# Side-chain choices in a minibinder against 8-oxo-dGTP diphosphatase

The target was 8-oxo-dGTP diphosphatase from Nesterenkonia, and the binder was a helical miniprotein of 88 residues.

Target sequence: MESQTATEFDQTRSQAPGAARQATKTVVAAALLRRRPGHEVELFIARRTSPASVAGMWEFPGGKLEAGETLHQGLHRELREELGVDVALYAEVTGQGSKSYASEAGWWLKETTAMRLFRGEILDGEPFPLQDHDRVDWAPLTPQLLDYPWIPADRPIVEQLLKDSKS

Starting binder sequence: SVAEILARFLRRSRGFPKAEAFFQRMTRAYDMFVERGYKPGDARFTRRFVKIHRSQAAYFERKHGEDHPEGLELVKEALRELEALEAQ

Folding the sequences together gives this model.
């Protein structure tokens, strides 16, 4: 038994076929938020140094999930390694209705790699770009956030985060 | 001091490219702390830096430990010295 409508309508989307598509690799990442009195909520963003195809572009901090890790375990590890911080993690950022998102996989980064992204906040530490980033910033969570040169796969997620902040 | 430990291990890591890269990154982190106003010798600075070194040492061991045992030993030795400094 197969669903004609789901399979057929996925033909126009490069990564979301009608049958449940499975990622073979998972990336975990964080939308780290900060609220200070008198300020807009701010999002932590980091600029990549490598590879050349994304150097100078901005992203959510995170990395590949490793065998045997839960999503949270992998994300805590990555944030300690990349930024030197301990965090609290909260609700996942999902993208119901977005072409870039599939409920069984997360946000598609490329054909077989998807990202699971969680809201969070820094509990301890000042974030330093210890590995693959050369700059970090706290940017207001406003439409101007889209003016940053985001890694293309991350842009739909920024849009979703901005949409969620209005509701 | 943290700076003296890092300088010594950076020199000792020559010939071990992964360990040398590790200590270059930690020296970069040290410089960023100073740029952001942390005072070398302050207990708060030392605690923060030791925490970062510990997490980076764990990363080094996971990624390079099997293939770079001498580099891993340098990284761990530096951590022990930093932890001893923190305890003062």
């Amino acid at each position: 038994m197969e669903s004609q409508t789901a399979t057929e309508f996925d033909q126009t989307r490069s990564q979301a076929p009608g049958a449940a598509r499975q990622a073979t690799k998972t990336v975990v990442a964080a939308a780290l938020l900060r609220r200070r009195p008198g300020h807009e909520v701010e999002l932590f963003i980091a600029r990549r140094t490598s590879p050349a195809s994304v150097a100078g572009m901005w992203e959510f901090p995170g990395g590949k999930l490793e065998a045997g890790e839960t999503l949270h375990q992998g994300l805590h590890r990555e944030l300690r390694e990349e930024l030197g911080v301990d965090v609290a993690l909260y609700a996942e950022v999902t993208g119901q209705g977005s072409k870039s998102y599939a409920s069984e996989a997360g946000w598609w980064l490329k054909e077989t790699t998807a990202m699971r992204l969680f809201r969070g906040e820094i509990l301890d530490g000042e974030p330093f770009p210890l590995q693959d980033h050369d700059r970090v910033d706290w940017a207001p969570l406003t439409p101007q956030l889209l003016d940053y040169p985001w890694i293309p796969a991350d842009r739909p997620i920024v849009e979703q985060l901005l949409k969620d902040s209005k509701s | 001091s943290v700076a003296e430990i890092l300088a010594r291990f950076l020199r000792r890591s020559r010939g071990f490219p992964k360990a040398e890269a590790f200590f270059q990154r930690m020296t970069r982190a040290y410089d960023m702390f100073v740029e952001r106003g942390y005072k070398p010798g302050d207990a708060r600075f030392t605690r923060r830096f030791v925490k970062i070194h510990r997490s980076q040492a764990a990363y080094f061991e996971r990624k390079h430990g099997e293939d770079h045992p001498e580099g891993l030993e340098l990284v761990k030795e530096a951590l022990r010295e930093l932890e001893a400094l923190e305890a003062q």

The site on the target combined helical residues (Arg77, Arg80, Glu81 and Leu83) with loop residues: Glu66, Gly84 to Asp86, and most of the stretch from Asp124 to Gln131.

All structures and effects described here came from computational prediction, not measurement. Each step mutated the template, meaning the best design up to that point.

## Step 1: Q56V

The Q56V variant was predicted to bind less tightly than the starting template and was set aside. Valine replaced a polar glutamine in binder helix 3. Neither design could be placed reliably on the target, so contacts could not explain the difference.

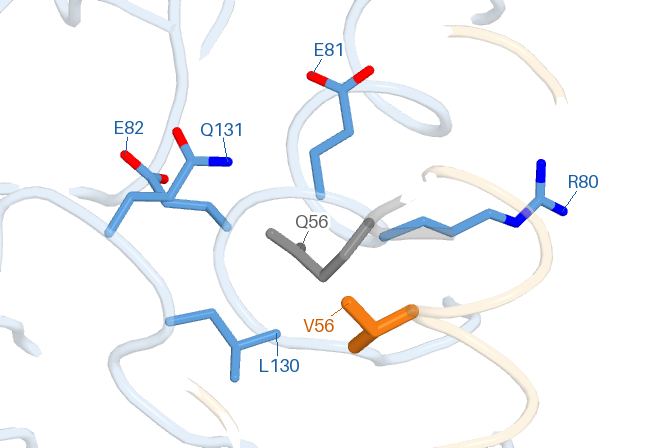
Q56V with target Arg80, Glu81, Glu82, Leu130 and Gln131, showing the old side chain in gray, the new one in orange and target residues in blue. In every panel, a dashed line is a polar contact in that particular model; only those that persist from model to model count as bonds in the text.

## Step 2: Y59R

With Y59R, the modelled association was stronger, and this variant became the template. The binder now had a credible placement, in which Arg59 on helix 3 packed against target Glu81 and Gln131, forming a salt bridge to the former and a hydrogen bond to the latter. These interactions probably outweighed repulsion from nearby target Arg77.

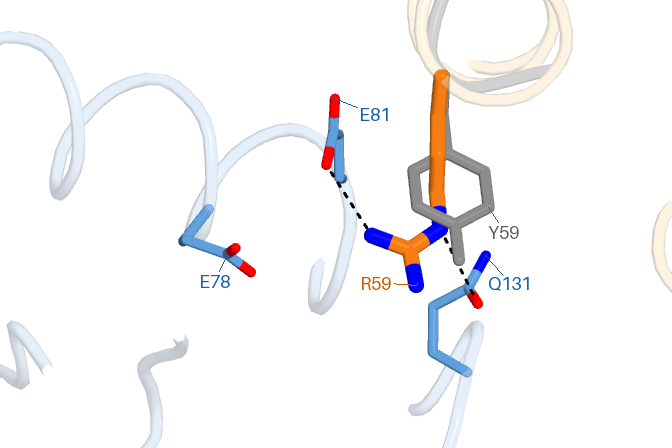
Y59R with target Glu78, Glu81 and Gln131.

## Step 3: S55W

Calculations indicated that S55W strongly favored complex formation, and it was carried forward. Ser55, in binder helix 3, had only grazed target Arg80 and Glu81. Tryptophan lay across target Arg80, Gly84, Val85 and Asp86. Its broad indole ring probably suited this junction of helix and loop, where glycine's lack of a side chain allows a close approach.

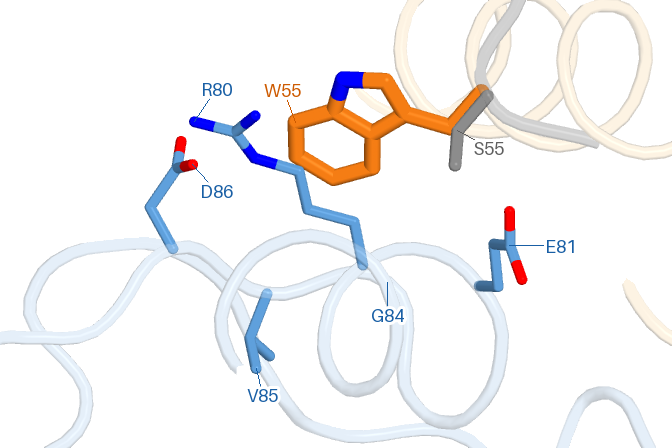
S55W with target Arg80, Glu81, Gly84, Val85 and Asp86.

## Step 4: W55F

By the model's reckoning, W55F gave a far weaker binder, so tryptophan stayed. Phenylalanine still met target Arg80 and Gly84, but not Val85 or Asp86. Binder Arg48 also lost its packing against target Gly125 and its hydrogen bonds to the Gly84 and Glu126 backbone. A smaller aromatic ring apparently could not cover the patch.

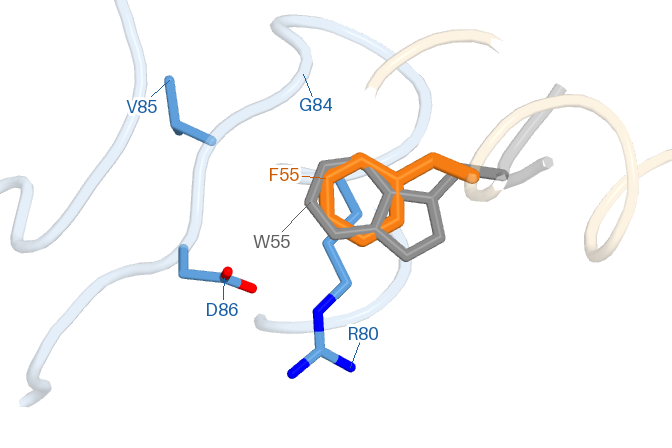
W55F with target Arg80, Gly84, Val85 and Asp86.

## Step 5: W55E

For W55E, predicted binding strength fell sharply, and the template was kept. Glutamate touched only target Arg80, and binder Arg62 stopped packing against target Arg77. Although an acid might seem a natural partner for Arg80, no salt bridge appeared, suggesting that this position depended on surface coverage more than charge.

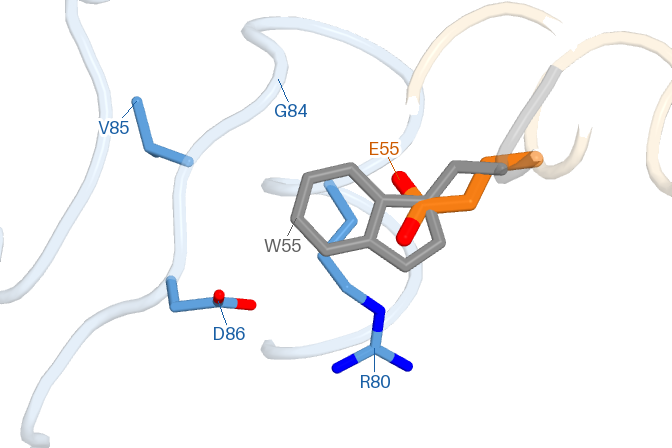
W55E with target Arg80, Gly84, Val85 and Asp86.

## Step 6: F33V

If tested, F33V would be expected to fall behind the template, and it was not adopted. Both side chains, on binder helix 2, rested against target Phe128, which also gained a contact with binder Arg48. The contacts gave no clear explanation, though valine may have offered the target's ring less surface.

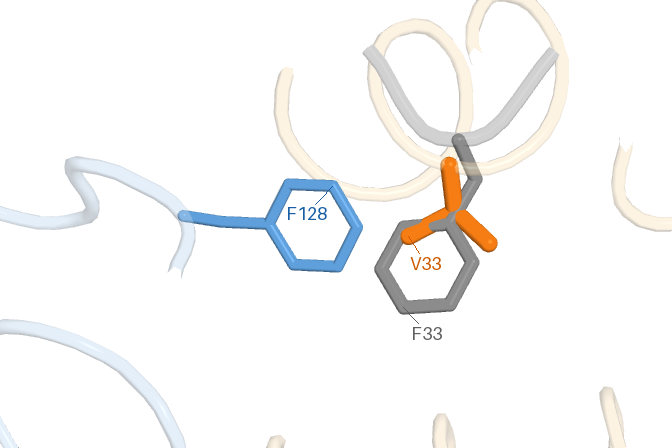
F33V with target Phe128.

## Step 7: R48L and K51Y

The variant carrying R48L and K51Y, both in helix 3, was predicted to bind far less tightly and was dropped. Leu48 still touched target Gly125 but lacked arginine's hydrogen bonds to the Gly84 and Glu126 backbone. Tyr51 exchanged lysine's salt bridges with target Asp86 and Asp124 for packing against Gly84 and Asp86 and a hydrogen bond to Asp86.

Binder Trp55 also lost contact with target Gly84 and Val85. Removing positive charges beside acidic loops plausibly hurt, but neither mutation could be blamed alone.

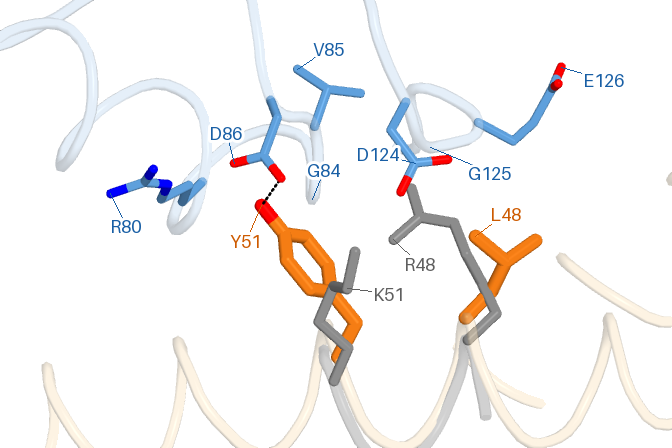
R48L and K51Y with target Arg80, Gly84 to Asp86, and Asp124 to Glu126.

## Step 8: R25V and R36A

With R25V and R36A, the modelled association was much stronger, and both helix 2 mutations entered the template. Arg25 had only brushed target Leu130 and Gln131, whereas valine packed against Leu130. Ala36 retained contact with target Phe128 but gave up arginine's packing and salt bridge with Glu126 and its hydrogen bond to the Pro127 backbone.

Binder Arg48 now paired with target Glu126 and reached Phe128, while binder Ile52 left target Leu130. Compact nonpolar side chains may have fitted this hydrophobic stretch better, although their separate contributions were unresolved.

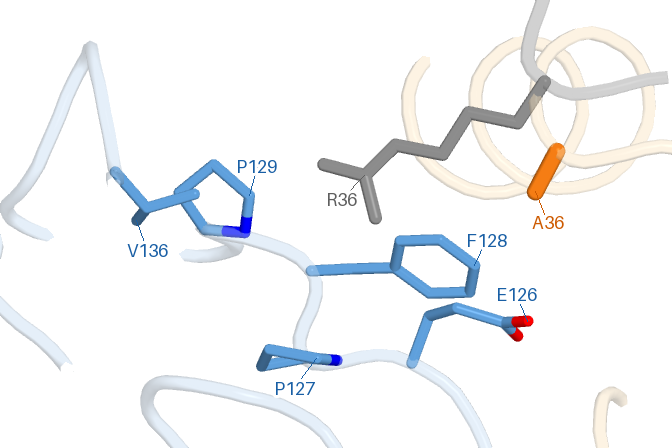
R36A with target Glu126, Pro127, Phe128, Pro129 and Val136.

## Step 9: R44Y

Calculations indicated that R44Y was roughly neutral toward complex formation, so the template stood. In binder helix 3, tyrosine replaced a salt bridge to target Asp124 with a hydrogen bond and packing there. Target Glu126 lost its hydrogen bond with binder Tyr38 and its salt bridge with binder Arg48. An uncharged partner for target Asp124 thus seemed acceptable.

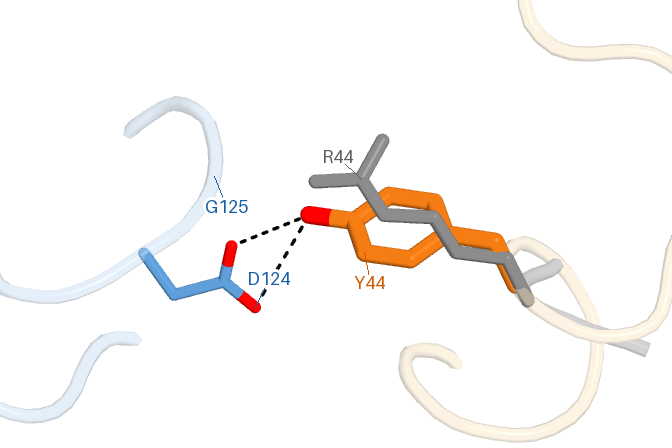
R44Y with target Asp124 and Gly125.

## Step 10: V25F and R62D

The model rated the V25F and R62D variant a far weaker binder, and it was discarded. Phe25 touched target Leu130, as valine had. In helix 3, Arg62 had formed salt bridges with target Glu66 and Glu81 and packed against Arg77; aspartate lost these and put a negative charge near Glu66. Binder Gln56 also lost its hydrogen bonds to the target. Charge reversal seemed the likelier cause, but it was not isolated.

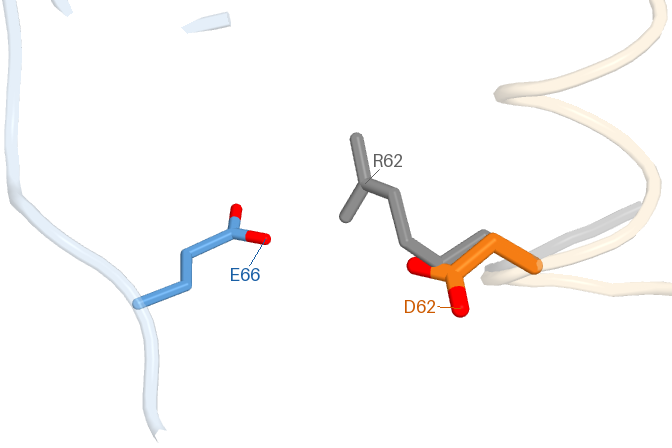
R62D with target Glu66, the old binder superimposed on the new pose.

## Step 11: F33Y

For F33Y, computed binding strength declined, and phenylalanine was retained. Tyrosine left target Phe128 to pack against Glu126 and hydrogen-bond to its backbone. Binder Arg48 lost its own bond to that backbone, and binder Met32 and Ala36 lost contact with target Pro129 and Phe128, respectively. Despite new contacts elsewhere, the added hydroxyl appeared to disturb a better arrangement.

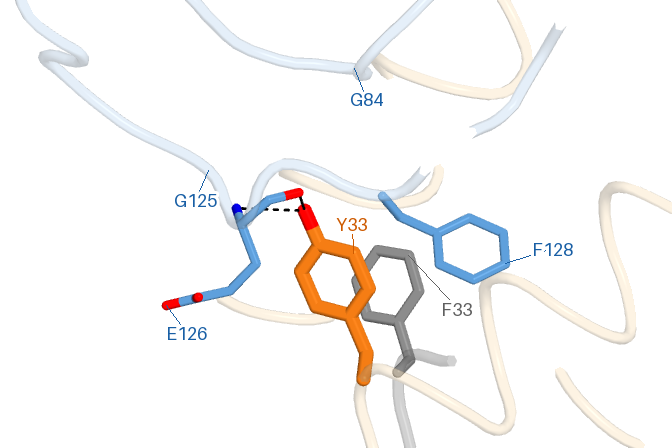
F33Y with target Gly84, Gly125, Glu126 and Phe128.

## Step 12: R44D and W55N

Together, R44D and W55N were expected to finish far behind the template and were not kept. Asp44 lost the salt bridge to target Asp124 and found no lasting partner. Asn55 reached only Arg80 of the target patch that tryptophan had covered, and binder Arg48 lost its backbone hydrogen bonds to the target. Earlier replacements suggested that removing Trp55 could suffice, though Asp44 may have contributed.

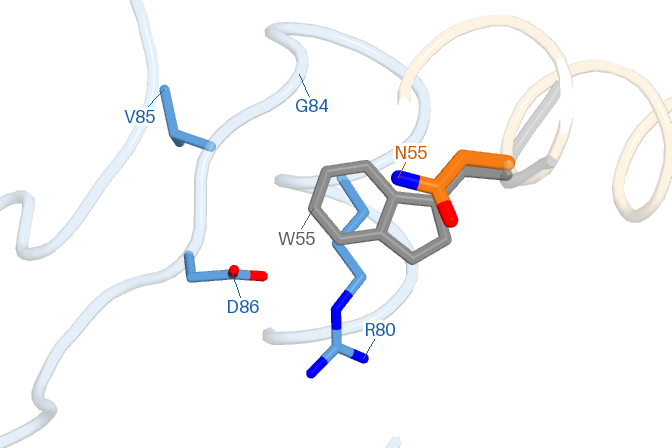
W55N with target Arg80, Gly84, Val85 and Asp86.

## Step 13: R48F

The R48F variant was predicted to bind less tightly, leaving the template unchanged. Phenylalanine preserved contact with target Gly125 but lost the packing against Phe128, the salt bridge to Glu126 and the hydrogen bonds to the Gly84 and Glu126 backbone. Arginine can donate hydrogen bonds to carbonyls, as a phenyl ring cannot. New salt bridges from binder Arg47 and Lys51 to target Asp124 apparently did not compensate.

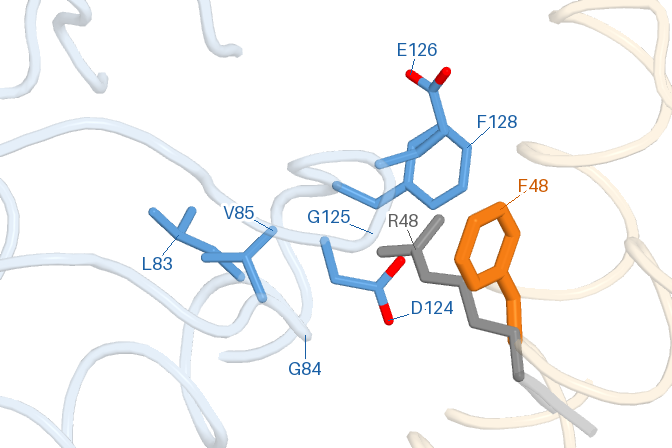
R48F with target Leu83 to Val85, Asp124 to Glu126, and Phe128.

## Step 14: M32A

With M32A, the modelled association was weaker, so methionine stayed. From binder helix 2 it had spanned target Phe128 and Pro129, whereas alanine reached only Phe128. Neighboring contacts shifted too: binder Ala29 replaced Ala36 against target Phe128, and binder Arg48 lost its polar links to target Glu126. Methionine's flexible nonpolar chain probably helped seat the helix on this loop.

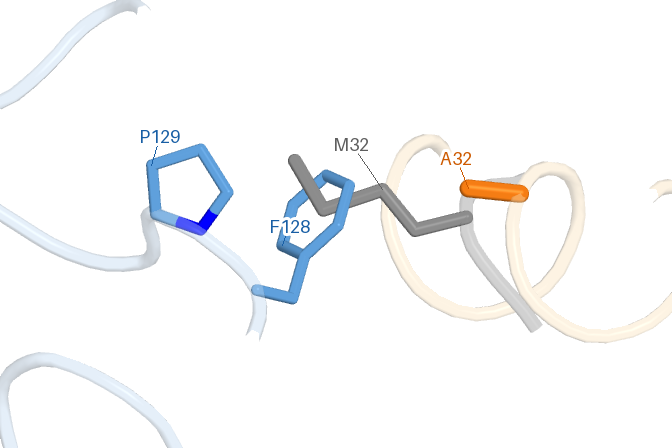
M32A with target Phe128 and Pro129.

## Step 15: W55R

Calculations indicated that W55R strongly disfavored complex formation, and it was rejected. Tryptophan had covered target Arg80 and Gly84 to Asp86, but the arginine variant could not be positioned reliably, so its contacts were unknown. Losing the broad ring and introducing a positive charge near target Arg80 were both plausible causes.

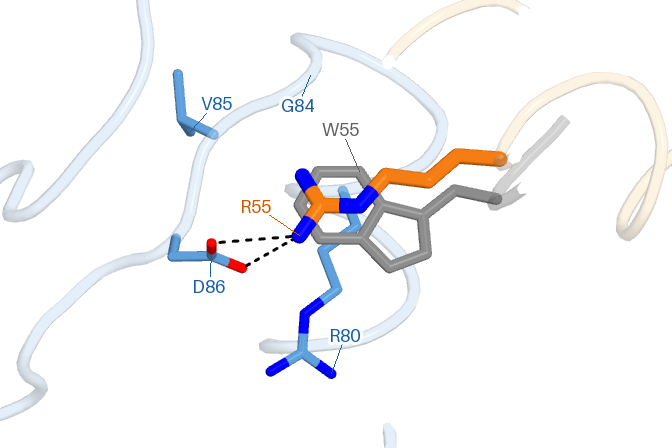
W55R with target Arg80, Gly84, Val85 and Asp86.

## Step 16: R59K

By the model's estimate, R59K gave about as good a binder as the template, which kept arginine. Lysine preserved the packing against target Glu81 and the hydrogen bond to Gln131, though it no longer packed against Gln131, and binder Gln56 lost its bond to that residue. Either long, basic side chain seemed able to serve here.

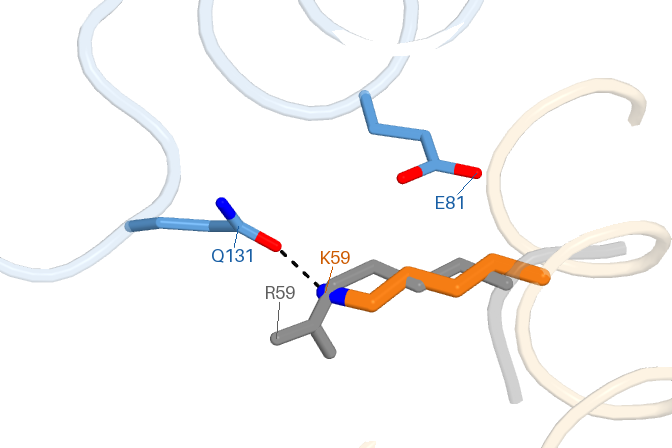
R59K with target Glu81 and Gln131.

## Step 17: R44A and R59K

For R44A with R59K, predicted binding strength decreased, and the pair was not adopted. Lys59 made the same contacts as in the previous step, while Ala44 lost the salt bridge to target Asp124 without replacing it. Because R59K alone had been about neutral, the comparison pointed to R44A. Tyrosine, which had been tolerated at position 44, still touched target Asp124, suggesting that this contact mattered.

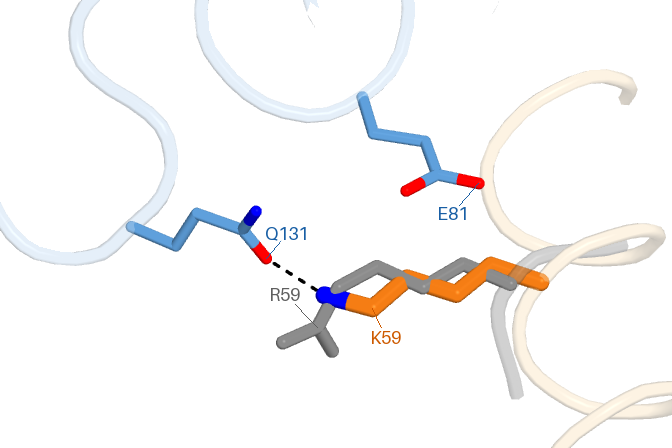
R59K with target Glu81 and Gln131.

## Step 18: V25A and R48Y

In a test, V25A with R48Y would be expected to trail the template by a wide margin, and neither was kept. Ala25 no longer reached target Leu130. Tyr48 maintained contact with target Gly125 and hydrogen bonds to the Gly84 and Glu126 backbone, but lost the Glu126 salt bridge and Phe128 packing. Preserving those hydrogen bonds was apparently not enough, although the loss could not be divided between the mutations.

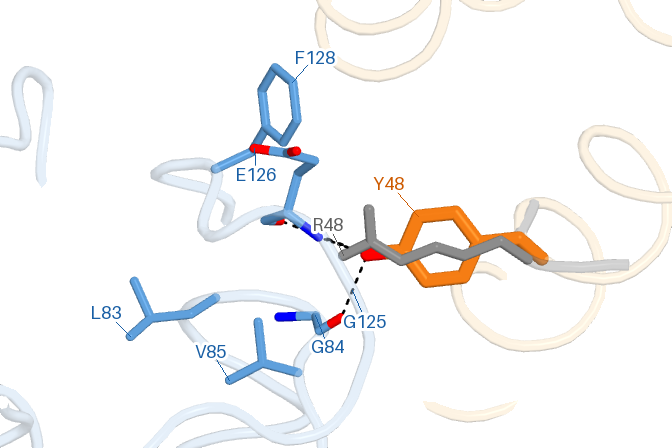
R48Y with target Leu83 to Val85, Gly125, Glu126 and Phe128.

## The resulting design

The best design overall came from step 8 and carried R25V, R36A, S55W and Y59R. It was predicted to bind far better than the start, with a confidently modelled interface.

Final binder sequence: SVAEILARFLRRSRGFPKAEAFFQVMTRAYDMFVEAGYKPGDARFTRRFVKIHRWQAARFERKHGEDHPEGLELVKEALRELEALEAQ

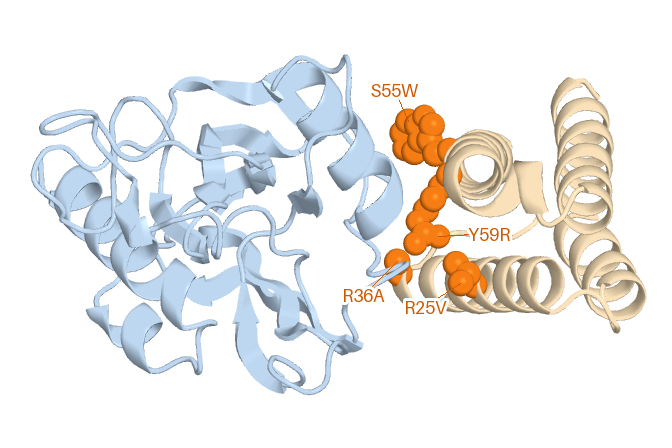
The whole final complex, with the target in pale blue, the binder in pale orange and side chains that differ from the start as orange spheres.

## What this target wants from a binder

On binder helix 3, the predictions favored tryptophan at position 55, covering target Arg80 and Gly84 to Asp86, with mostly basic residues around it. Binder Arg48 linked the target's Gly84 and Glu126 loops, binder Lys51 paired with target Asp86, and binder Arg62 paired with target Glu66 and Glu81, although positions 51 and 62 were never changed alone. Target Glu81 and Gln131 were best served by glutamine at binder position 56 and arginine or lysine at 59. Position 44 appeared to need a side chain that engaged target Asp124, such as arginine or tyrosine.

On helix 2, the predictions favored a nonpolar face against target Phe128 to Leu130, formed by binder Met32 and Phe33 with the jointly introduced Val25 and Ala36.

They argued most clearly against replacing binder Trp55, and also against a nonpolar residue at 48, shortening Met32 or Phe33, or adding a hydroxyl at 33. Acids at binder positions 44 and 62, facing acidic target residues, also looked best avoided, though that evidence came only from paired mutations.